Q: What is the target, and where does the binder sit?

A: It is a minor capsid protein from Amycolatopsis, possibly just one domain of it. The site is mostly helical and draws on both ends of the chain. All structures and binding outcomes here are computed predictions, with no assay behind them.

Q: Here is the target sequence: MADDFDAALDAFDDAIRAGLVRGVQEVTEDLKRESQNLVPYDQGDLSRSAKTSMDTSGPTVQGAVSYDTAYAVRQHEETTWRHQDGRTAKYLATPLRANSGRYQEHIAQAIQTETE

The starting binder is this 125-residue nanobody: QVQLVESGGGSVQAGGSLRLSCVASGDTSGFIFVGWFRQAPGKEREGVAALKIKSGSAYYADSVKGRFTVSLDNAKNTVYLQMNSLKPEDTALYYCAAVDALGALRRGASELDYWGQGTQVTVSA

Structure prediction before any mutation:
């Protein structure tokens, strides 16, 4: 069972998951920053309330940014699950939509790096 | 579209050598892993040799270690499998397959994203 090839595949799957976790975390932090850039200057308390979180407990790796409403950045192209407060939804949805391609590429790059 | 095409198979007597080629076309920039797999009649497909694209690290099934060598020519987008000291047990349809980083992102796991159609290797006693 400790065939060199099989061990390499097992390690490879672990590396893929590590890259997914790091990549999602990084794009989630970027989404937070991009969202904060859209918050009006006079709403500094709202901007400071932005937080990131991660859920890596299941097969899907998910990141979220919330002010009082969570937006989830998933490991791939699946529709993010969101709880929205209408006041802040635009500050999250707009940059997520604008950057979704770049985020996917970043996560793929993180996977590529971890599986070197 | 990405395509993998194997060649170099054929018939050879035990103790002989063959060199398989896997030529990749299309956008291969996302490839992270390429491997050779084989399937003999009545048996399950098994891994033979693999190569991490960036580092060049190679891995082999115990049954072929020391006899087979996998290598990459980046300029030709070609992965080779040099098979020496061939045995009748090596008779199989040989496939190359690759994992793409974008595919791995979409699935959350390594599964081979691209497969060639295979090239037959027959080793007679």

How do they meet?

A: Numbering runs sequentially along each chain, without an antibody scheme. The binder's CDR1 lies against the target's L9, F12 and Q112. CDR2 and nearby framework cover target residues D3, D4, F5, A8 and E116, while CDR3 reaches the target's F12, D13, I16 and the helix around A108. This nanobody is the first working design.

Q: The first candidate changes the binder with A50D, Y59R and L102I. What happens?

A: It is predicted to diminish binding greatly. In CDR2, A50 rests against the target's F5 and Y59 against its D4 and A8, while L102 in CDR3 only grazes its A108. The candidate has no reliable placement, so its contacts are unknown. A charged aspartate beside a phenyl ring is a plausible problem, though none of the changes is isolated.

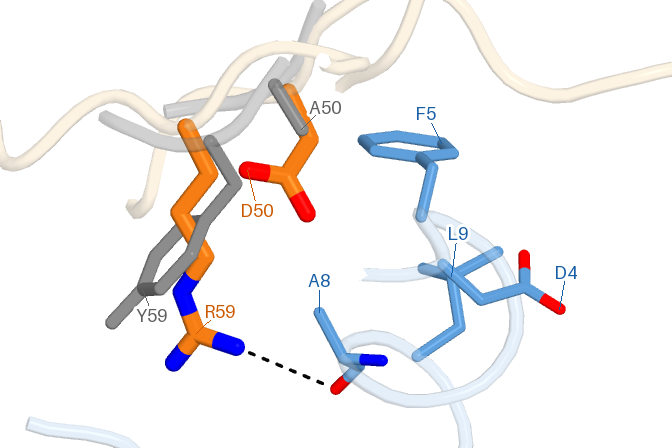
Y59R and A50D near the target's D4, F5, A8 and L9, with old side chains gray, new ones orange and target residues blue. In every panel, a dashed line is a polar contact in that particular model; the text goes by what most predictions agree on, which may be fewer bonds.

Q: What about F33V with R106Q?

A: Predicted binding stays about level, so neither is kept. In CDR1, the smaller valine holds the target's F12 but gives up the L9 contact that F33 makes. Q106 in CDR3 settles against the target's H76, which arginine only brushes, and the binder's L105 gains the target's A108 and I111. Gains and losses may cancel.

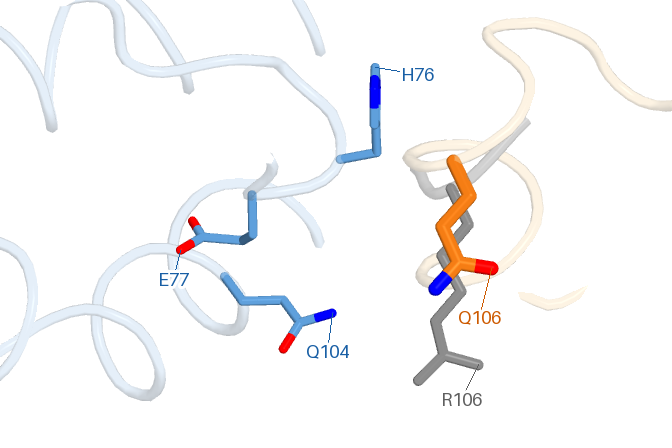
R106Q beside the target's H76, E77 and Q104.

Q: And L102R with L105V, both in CDR3?

A: This pair is predicted to boost binding and becomes the working design. L105 spreads over the target's L20, Q75, H76, Q104 and I107, whereas valine sits compactly on its I107 and A108. R102 lightly touches the target's E105 and A108, and the binder's K54 loses its salt bridge to the target's E116. A snugger hydrophobic fit or a positive charge near E105 might help, but the contacts offer no clear explanation.

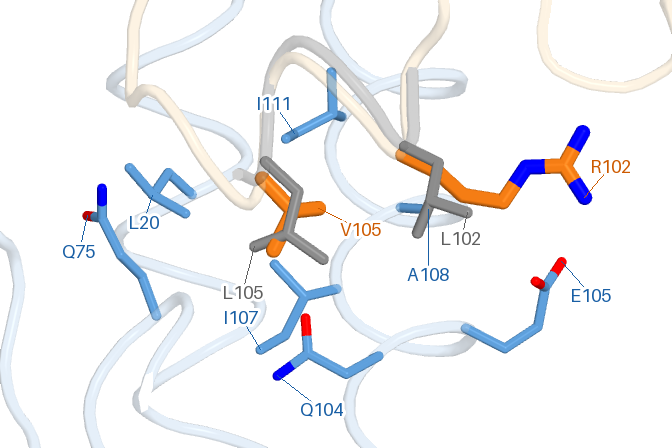
L105V and L102R among the target's L20, Q104, E105, I107 and A108.

Q: How do F33W and V105Q fare?

A: They are predicted to diminish binding and are dropped. Tryptophan adds the target's F5 to the L9 and F12 contacts. Glutamine keeps the target's I107 but trades A108 for I111, placing a polar amide among hydrocarbon side chains. That may be costly, as may the binder's D62 approaching the target's like-charged D4, despite a new salt bridge from binder R102 to target E105.

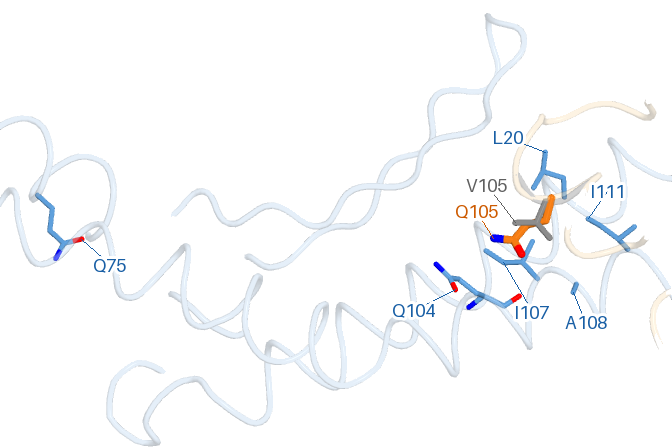
V105Q near the target's I107, A108 and I111.

Q: What do V105I and R106K do?

A: They leave predicted binding essentially unchanged, and the working design stands. Isoleucine preserves valine's contacts with the target's I107 and A108 and adds Q75. Lysine, like arginine, merely skims the target's Q75 and H76. Both changes conserve the chemistry, which fits the outcome.

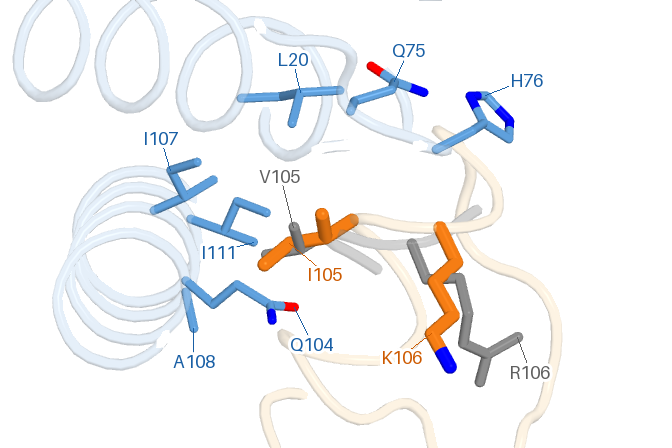
V105I and R106K near the target's Q75, H76, I107 and A108.

Q: Suppose the binder takes I32F and A50L.

A: The pair is predicted to diminish binding sharply and is discarded. I32 in CDR1 nestles against the target's F12, I16 and Q112; phenylalanine retains only I16 of these and shifts toward T115. Leucine at 50 reaches the target's F12 as well as F5. Both side chains grow, so crowding around F12 is a reasonable guess, with either change possibly responsible.

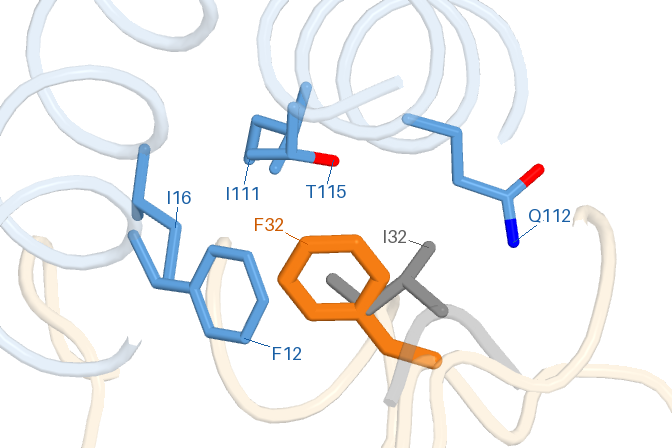
I32F among the target's F12, I16, Q112 and T115.

Q: What comes of Y59H with R106G?

A: No real shift in binding is predicted, so they are left out. Y59 now rests only on the target's A8. Histidine keeps that contact and hydrogen bonds to the target's D4, as does the backbone of binder Y60. Glycine at 106 stays marginal to the target's Q75 and H76, suggesting that arginine contributes little there.

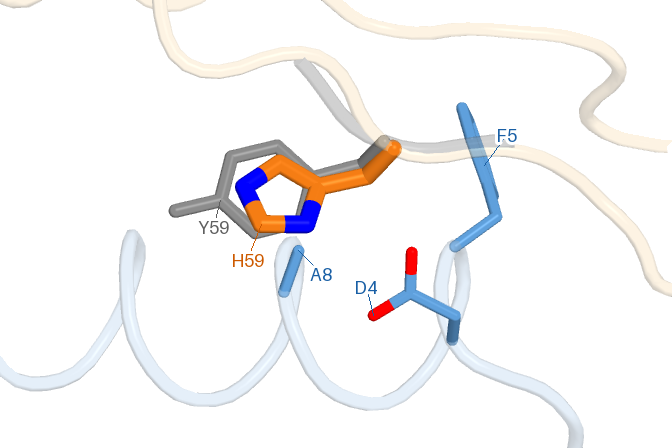
Y59H beside the target's D4, F5 and A8.

Q: And Y59H with G108N?

A: Predicted binding again holds steady, and neither is adopted. Histidine makes the same bond to the target's D4. In CDR3, G108 hardly meets the target's L20 and Q75, while asparagine contacts its T60 and hydrogen bonds to its V61 backbone. Such bonds may only replace those the groups would make with water.

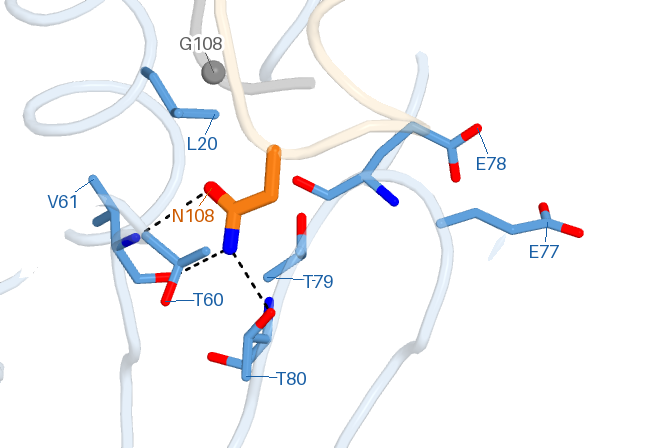
G108N near the target's L20, T60 and V61.

Q: How about F33L and K54R?

A: Together they are predicted to boost binding, and both enter the working design. Leucine keeps the target's F12 and releases L9. In CDR2, K54 lies against the target's E116; arginine, with its longer reach and broad guanidinium group, also contacts and hydrogen bonds to Q112. Binder R102 forms a salt bridge with target E105 too. The added polar links may help, though the credit cannot be divided.

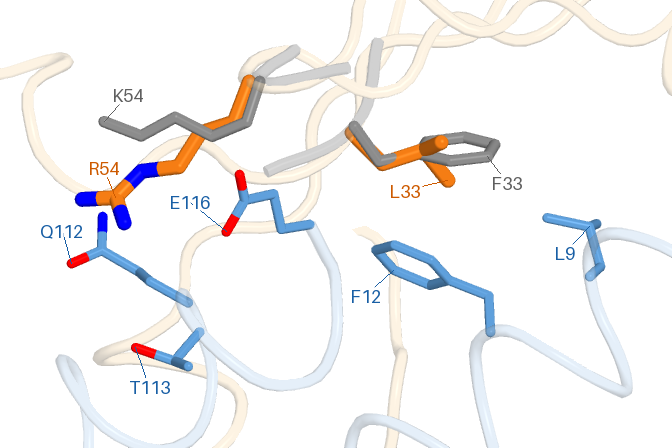
K54R and F33L with the target's L9, F12, Q112 and E116.

Q: What follows from V99I and S110V in CDR3?

A: Binding is predicted to stay much the same, so they are not carried forward. Isoleucine presses on the target's F12, which V99 scarcely reaches. S110 contacts the target's F12 and I16 and hydrogen bonds to D13. Valine lacks the hydroxyl and leaves F12, but lies against D13 and I16 and bonds to D13 through its backbone. It looks like an even exchange.

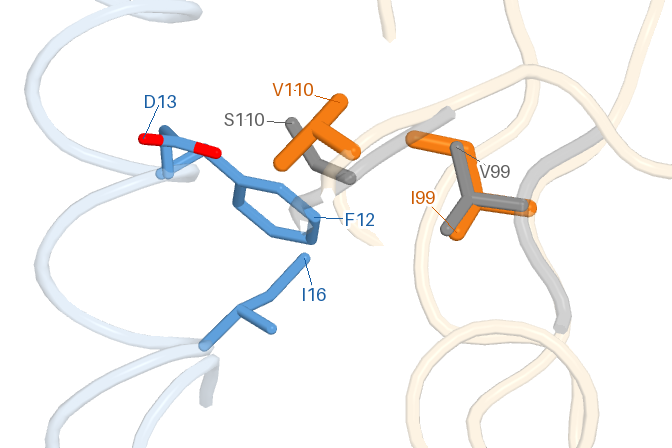
S110V and V99I near the target's F12, D13 and I16.

Q: What if Y59K comes with S110K?

A: The effect on predicted binding is negligible, and the working design remains. K59 touches the target's A8 just as tyrosine does. K110 gives up serine's contacts and only grazes the target's D13, forming no salt bridge despite their opposite charges. The binder's A109 moves against the target's I16, perhaps compensating.

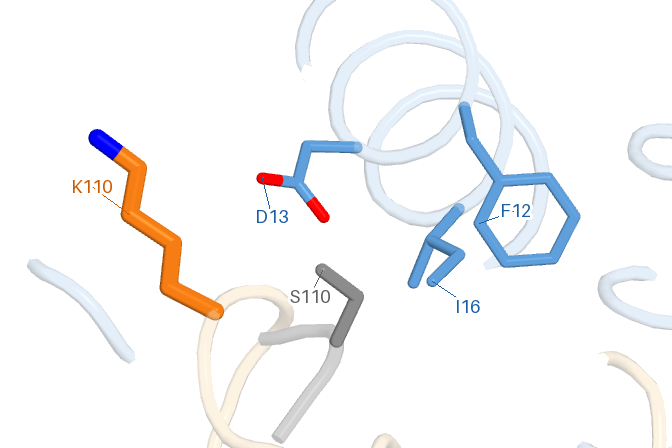
S110K beside the target's F12, D13 and I16.

Q: And G30S, V99R and L112P together?

A: This candidate is predicted to boost binding and takes over as the working design. Where valine hardly reaches the target, R99 lies along its F12 and forms a salt bridge with D13, suiting a spot where a ring adjoins an acid. Binder A109 gains the target's D13 and I16, although binder R54 and S110 lose their hydrogen bonds to target Q112 and D13. S30 in CDR1, like glycine, just brushes the target's Q112, and position 112 in CDR3 makes no lasting contact either way. R99 is the likeliest contributor, but the others could affect loop shape.

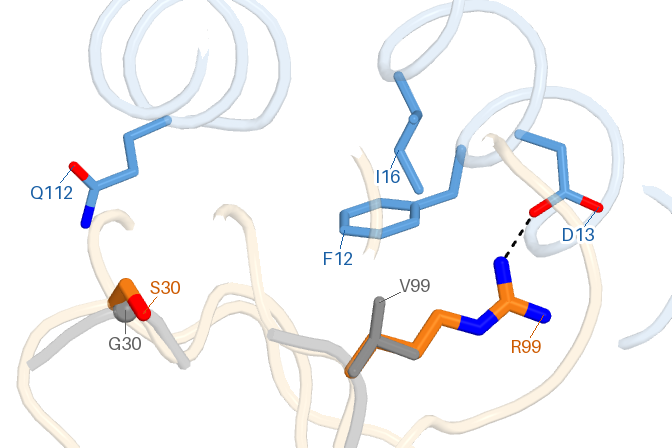
V99R and G30S with the target's F12, D13, I16 and Q112.

Q: Where do S29Q, R99G and V105F lead?

A: They are predicted to diminish binding severely and are set aside. Q29 in CDR1 keeps serine's backbone hydrogen bond to the target's Q112. Glycine at 99 loses both the F12 contact and the D13 salt bridge on the target. F105 lands on the target's I16, away from valine's partners I107 and A108, and binder A109 loses its hold on I16. Emptying position 99 may let CDR3 rearrange.

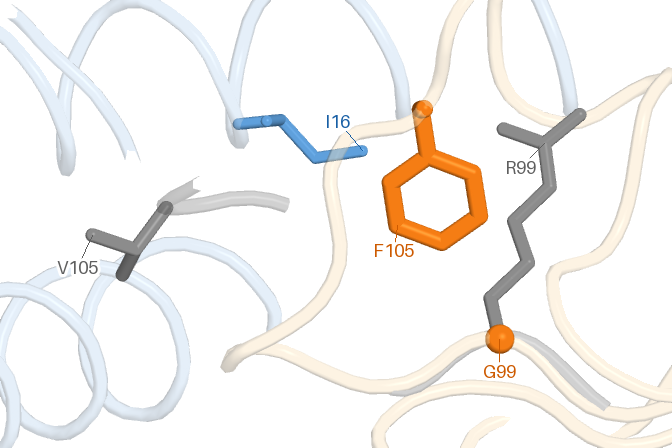
V105F and R99G near the target's I16, with the old binder laid onto the new pose.

Q: What about S29T and I32N in CDR1?

A: These are predicted to diminish binding, so they go no further. Threonine loses the backbone hydrogen bond to the target's Q112. Asparagine keeps the target's F12 and hydrogen bonds to T115, but abandons I16 and Q112. A polar amide probably replaces isoleucine poorly on this greasy patch, though the lost bond at 29 may also count.

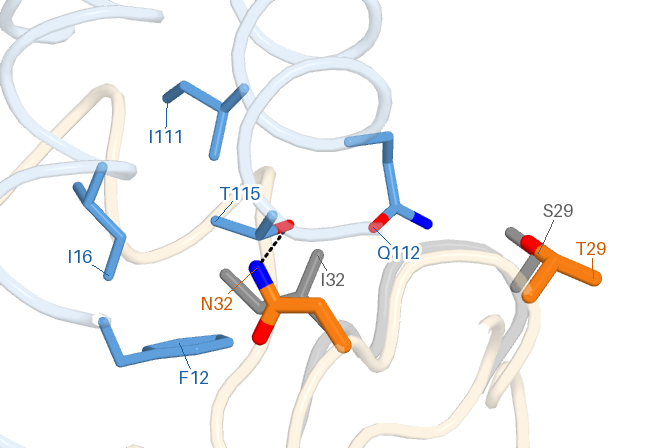
I32N and S29T near the target's F12, I16, Q112 and T115.

Q: How does Y59V with R99Y compare?

A: Predicted binding is about equal, and the working design stays. Valine adds the target's F5 to its A8 contact, and framework residue F37 of the binder also meets F5. Y99 still covers the target's F12 but has no salt bridge to D13, and binder A109 loses its contacts. Covering F12 may matter more than the charge, or the gains at F5 may offset the loss.

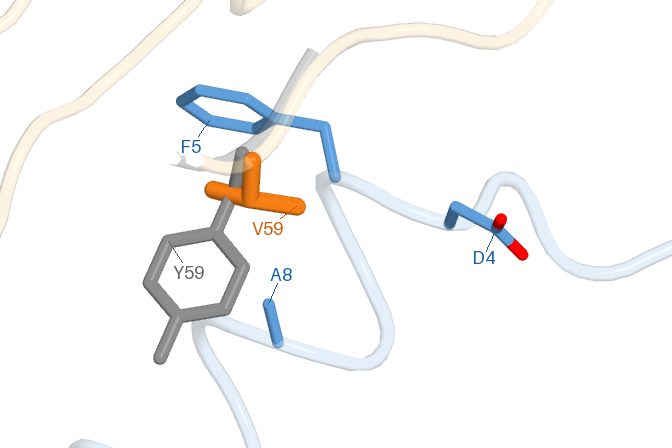
Y59V beside the target's D4, F5 and A8.

Q: What happens with R54G and A101Q?

A: The pair is predicted to diminish binding substantially and is not kept. Glycine forfeits arginine's contacts with the target's Q112 and E116, including the salt bridge it now makes to E116. A101 in CDR3 fits against the target's A108, I111 and Q112; the bulkier glutamine loses Q112. Binder R102 also parts from target E105. Either change could loosen the grip on this helix.

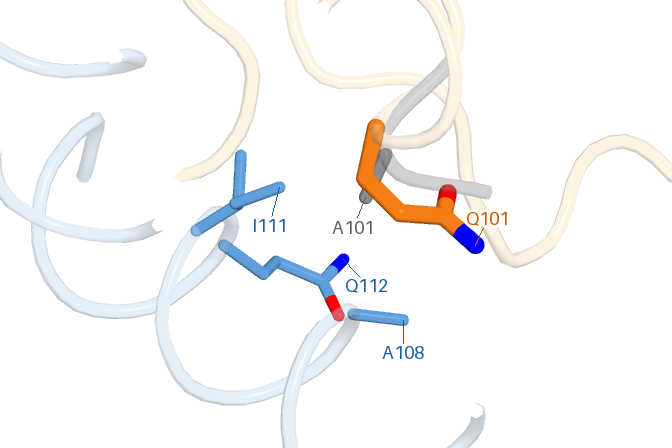
A101Q against the target's A108, I111 and Q112.

Q: And Y59V with R102F?

A: They make little difference to predicted binding and are passed over. Valine again reaches the target's F5 and A8. Phenylalanine exchanges arginine's salt bridge with the target's E105 for surface contact with E105 and A108, while binder S29 loses its bond to target Q112. The charge at 102 seems dispensable, at least alongside V59.

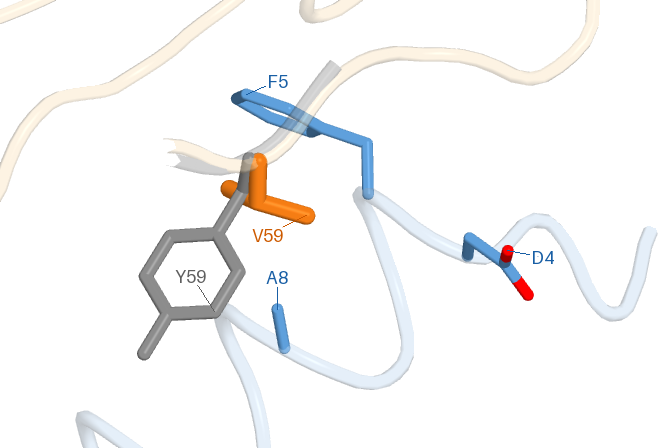
Y59V near the target's D4, F5 and A8.

Q: What do S30R and V105F give?

A: Binding is predicted to remain comparable, so the working design is unaltered. Unlike serine, R30 stretches along the target's A108, Q109 and Q112, hydrogen bonds to Q112 and forms a salt bridge with E105. Binder R102 loses its own bridge, so that link simply changes hands. F105 keeps the target's I107 and swaps A108 for Q104. Phenylalanine can thus be accommodated here, hinting that it does not alone explain the drop seen alongside S29Q and R99G.

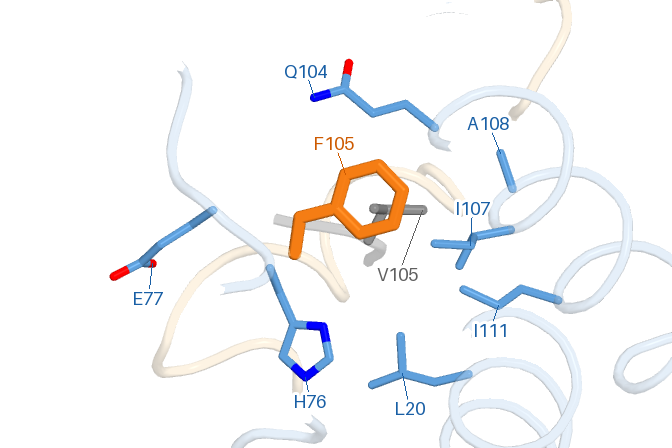
V105F near the target's Q104, I107 and A108.

Q: Which design is best overall?

A: It is the working design carrying G30S, F33L, K54R, V99R, L102R, L105V and L112P. These changes are predicted to boost binding greatly over the start, with a confidently modelled interface.

Its sequence is: QVQLVESGGGSVQAGGSLRLSCVASGDTSSFILVGWFRQAPGKEREGVAALKIRSGSAYYADSVKGRFTVSLDNAKNTVYLQMNSLKPEDTALYYCAARDARGAVRRGASEPDYWGQGTQVTVSA

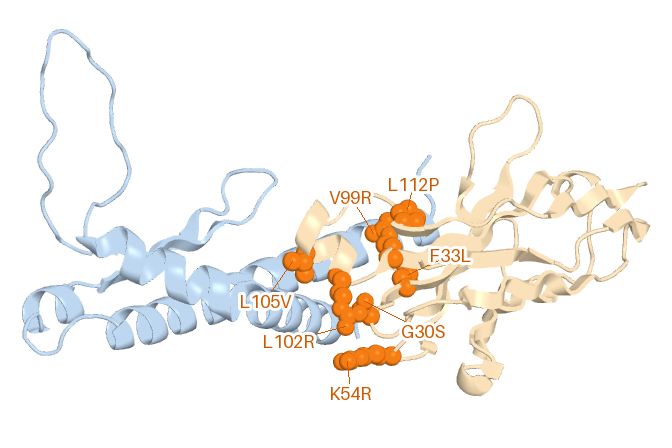
The whole final complex, with the target pale blue, the binder pale orange and side chains that differ from the start as orange spheres.

Q: What does this target want from a binder?

A: The predictions favor covering its hydrophobic helical surfaces and meeting the acids around them, although changes come in groups and single preferences are inferences. The target's F12 is central, served by a branched hydrophobic residue at binder position 32, leucine at 33 and a sizeable side chain at 99. Alanine at binder positions 50 and 101 fits the target's F5 and its A108 and I111, respectively, while valine or isoleucine at 105 suits its I107 and A108.

Arginines at binder positions 54, 99 and 102 pair with the target's E116, D13 and E105, though aromatic residues can stand in at the latter two. Serine at 29 holds the target's Q112 through the backbone. Binder positions 59, 106 and 110 appear tolerant.

The predictions disfavor candidates with glycine at binder position 54 or 99, larger residues at 50 or 101, an aromatic ring at 32, or polar amides at 32 or 105. Extra peripheral hydrogen bonds bring no clear predicted gain.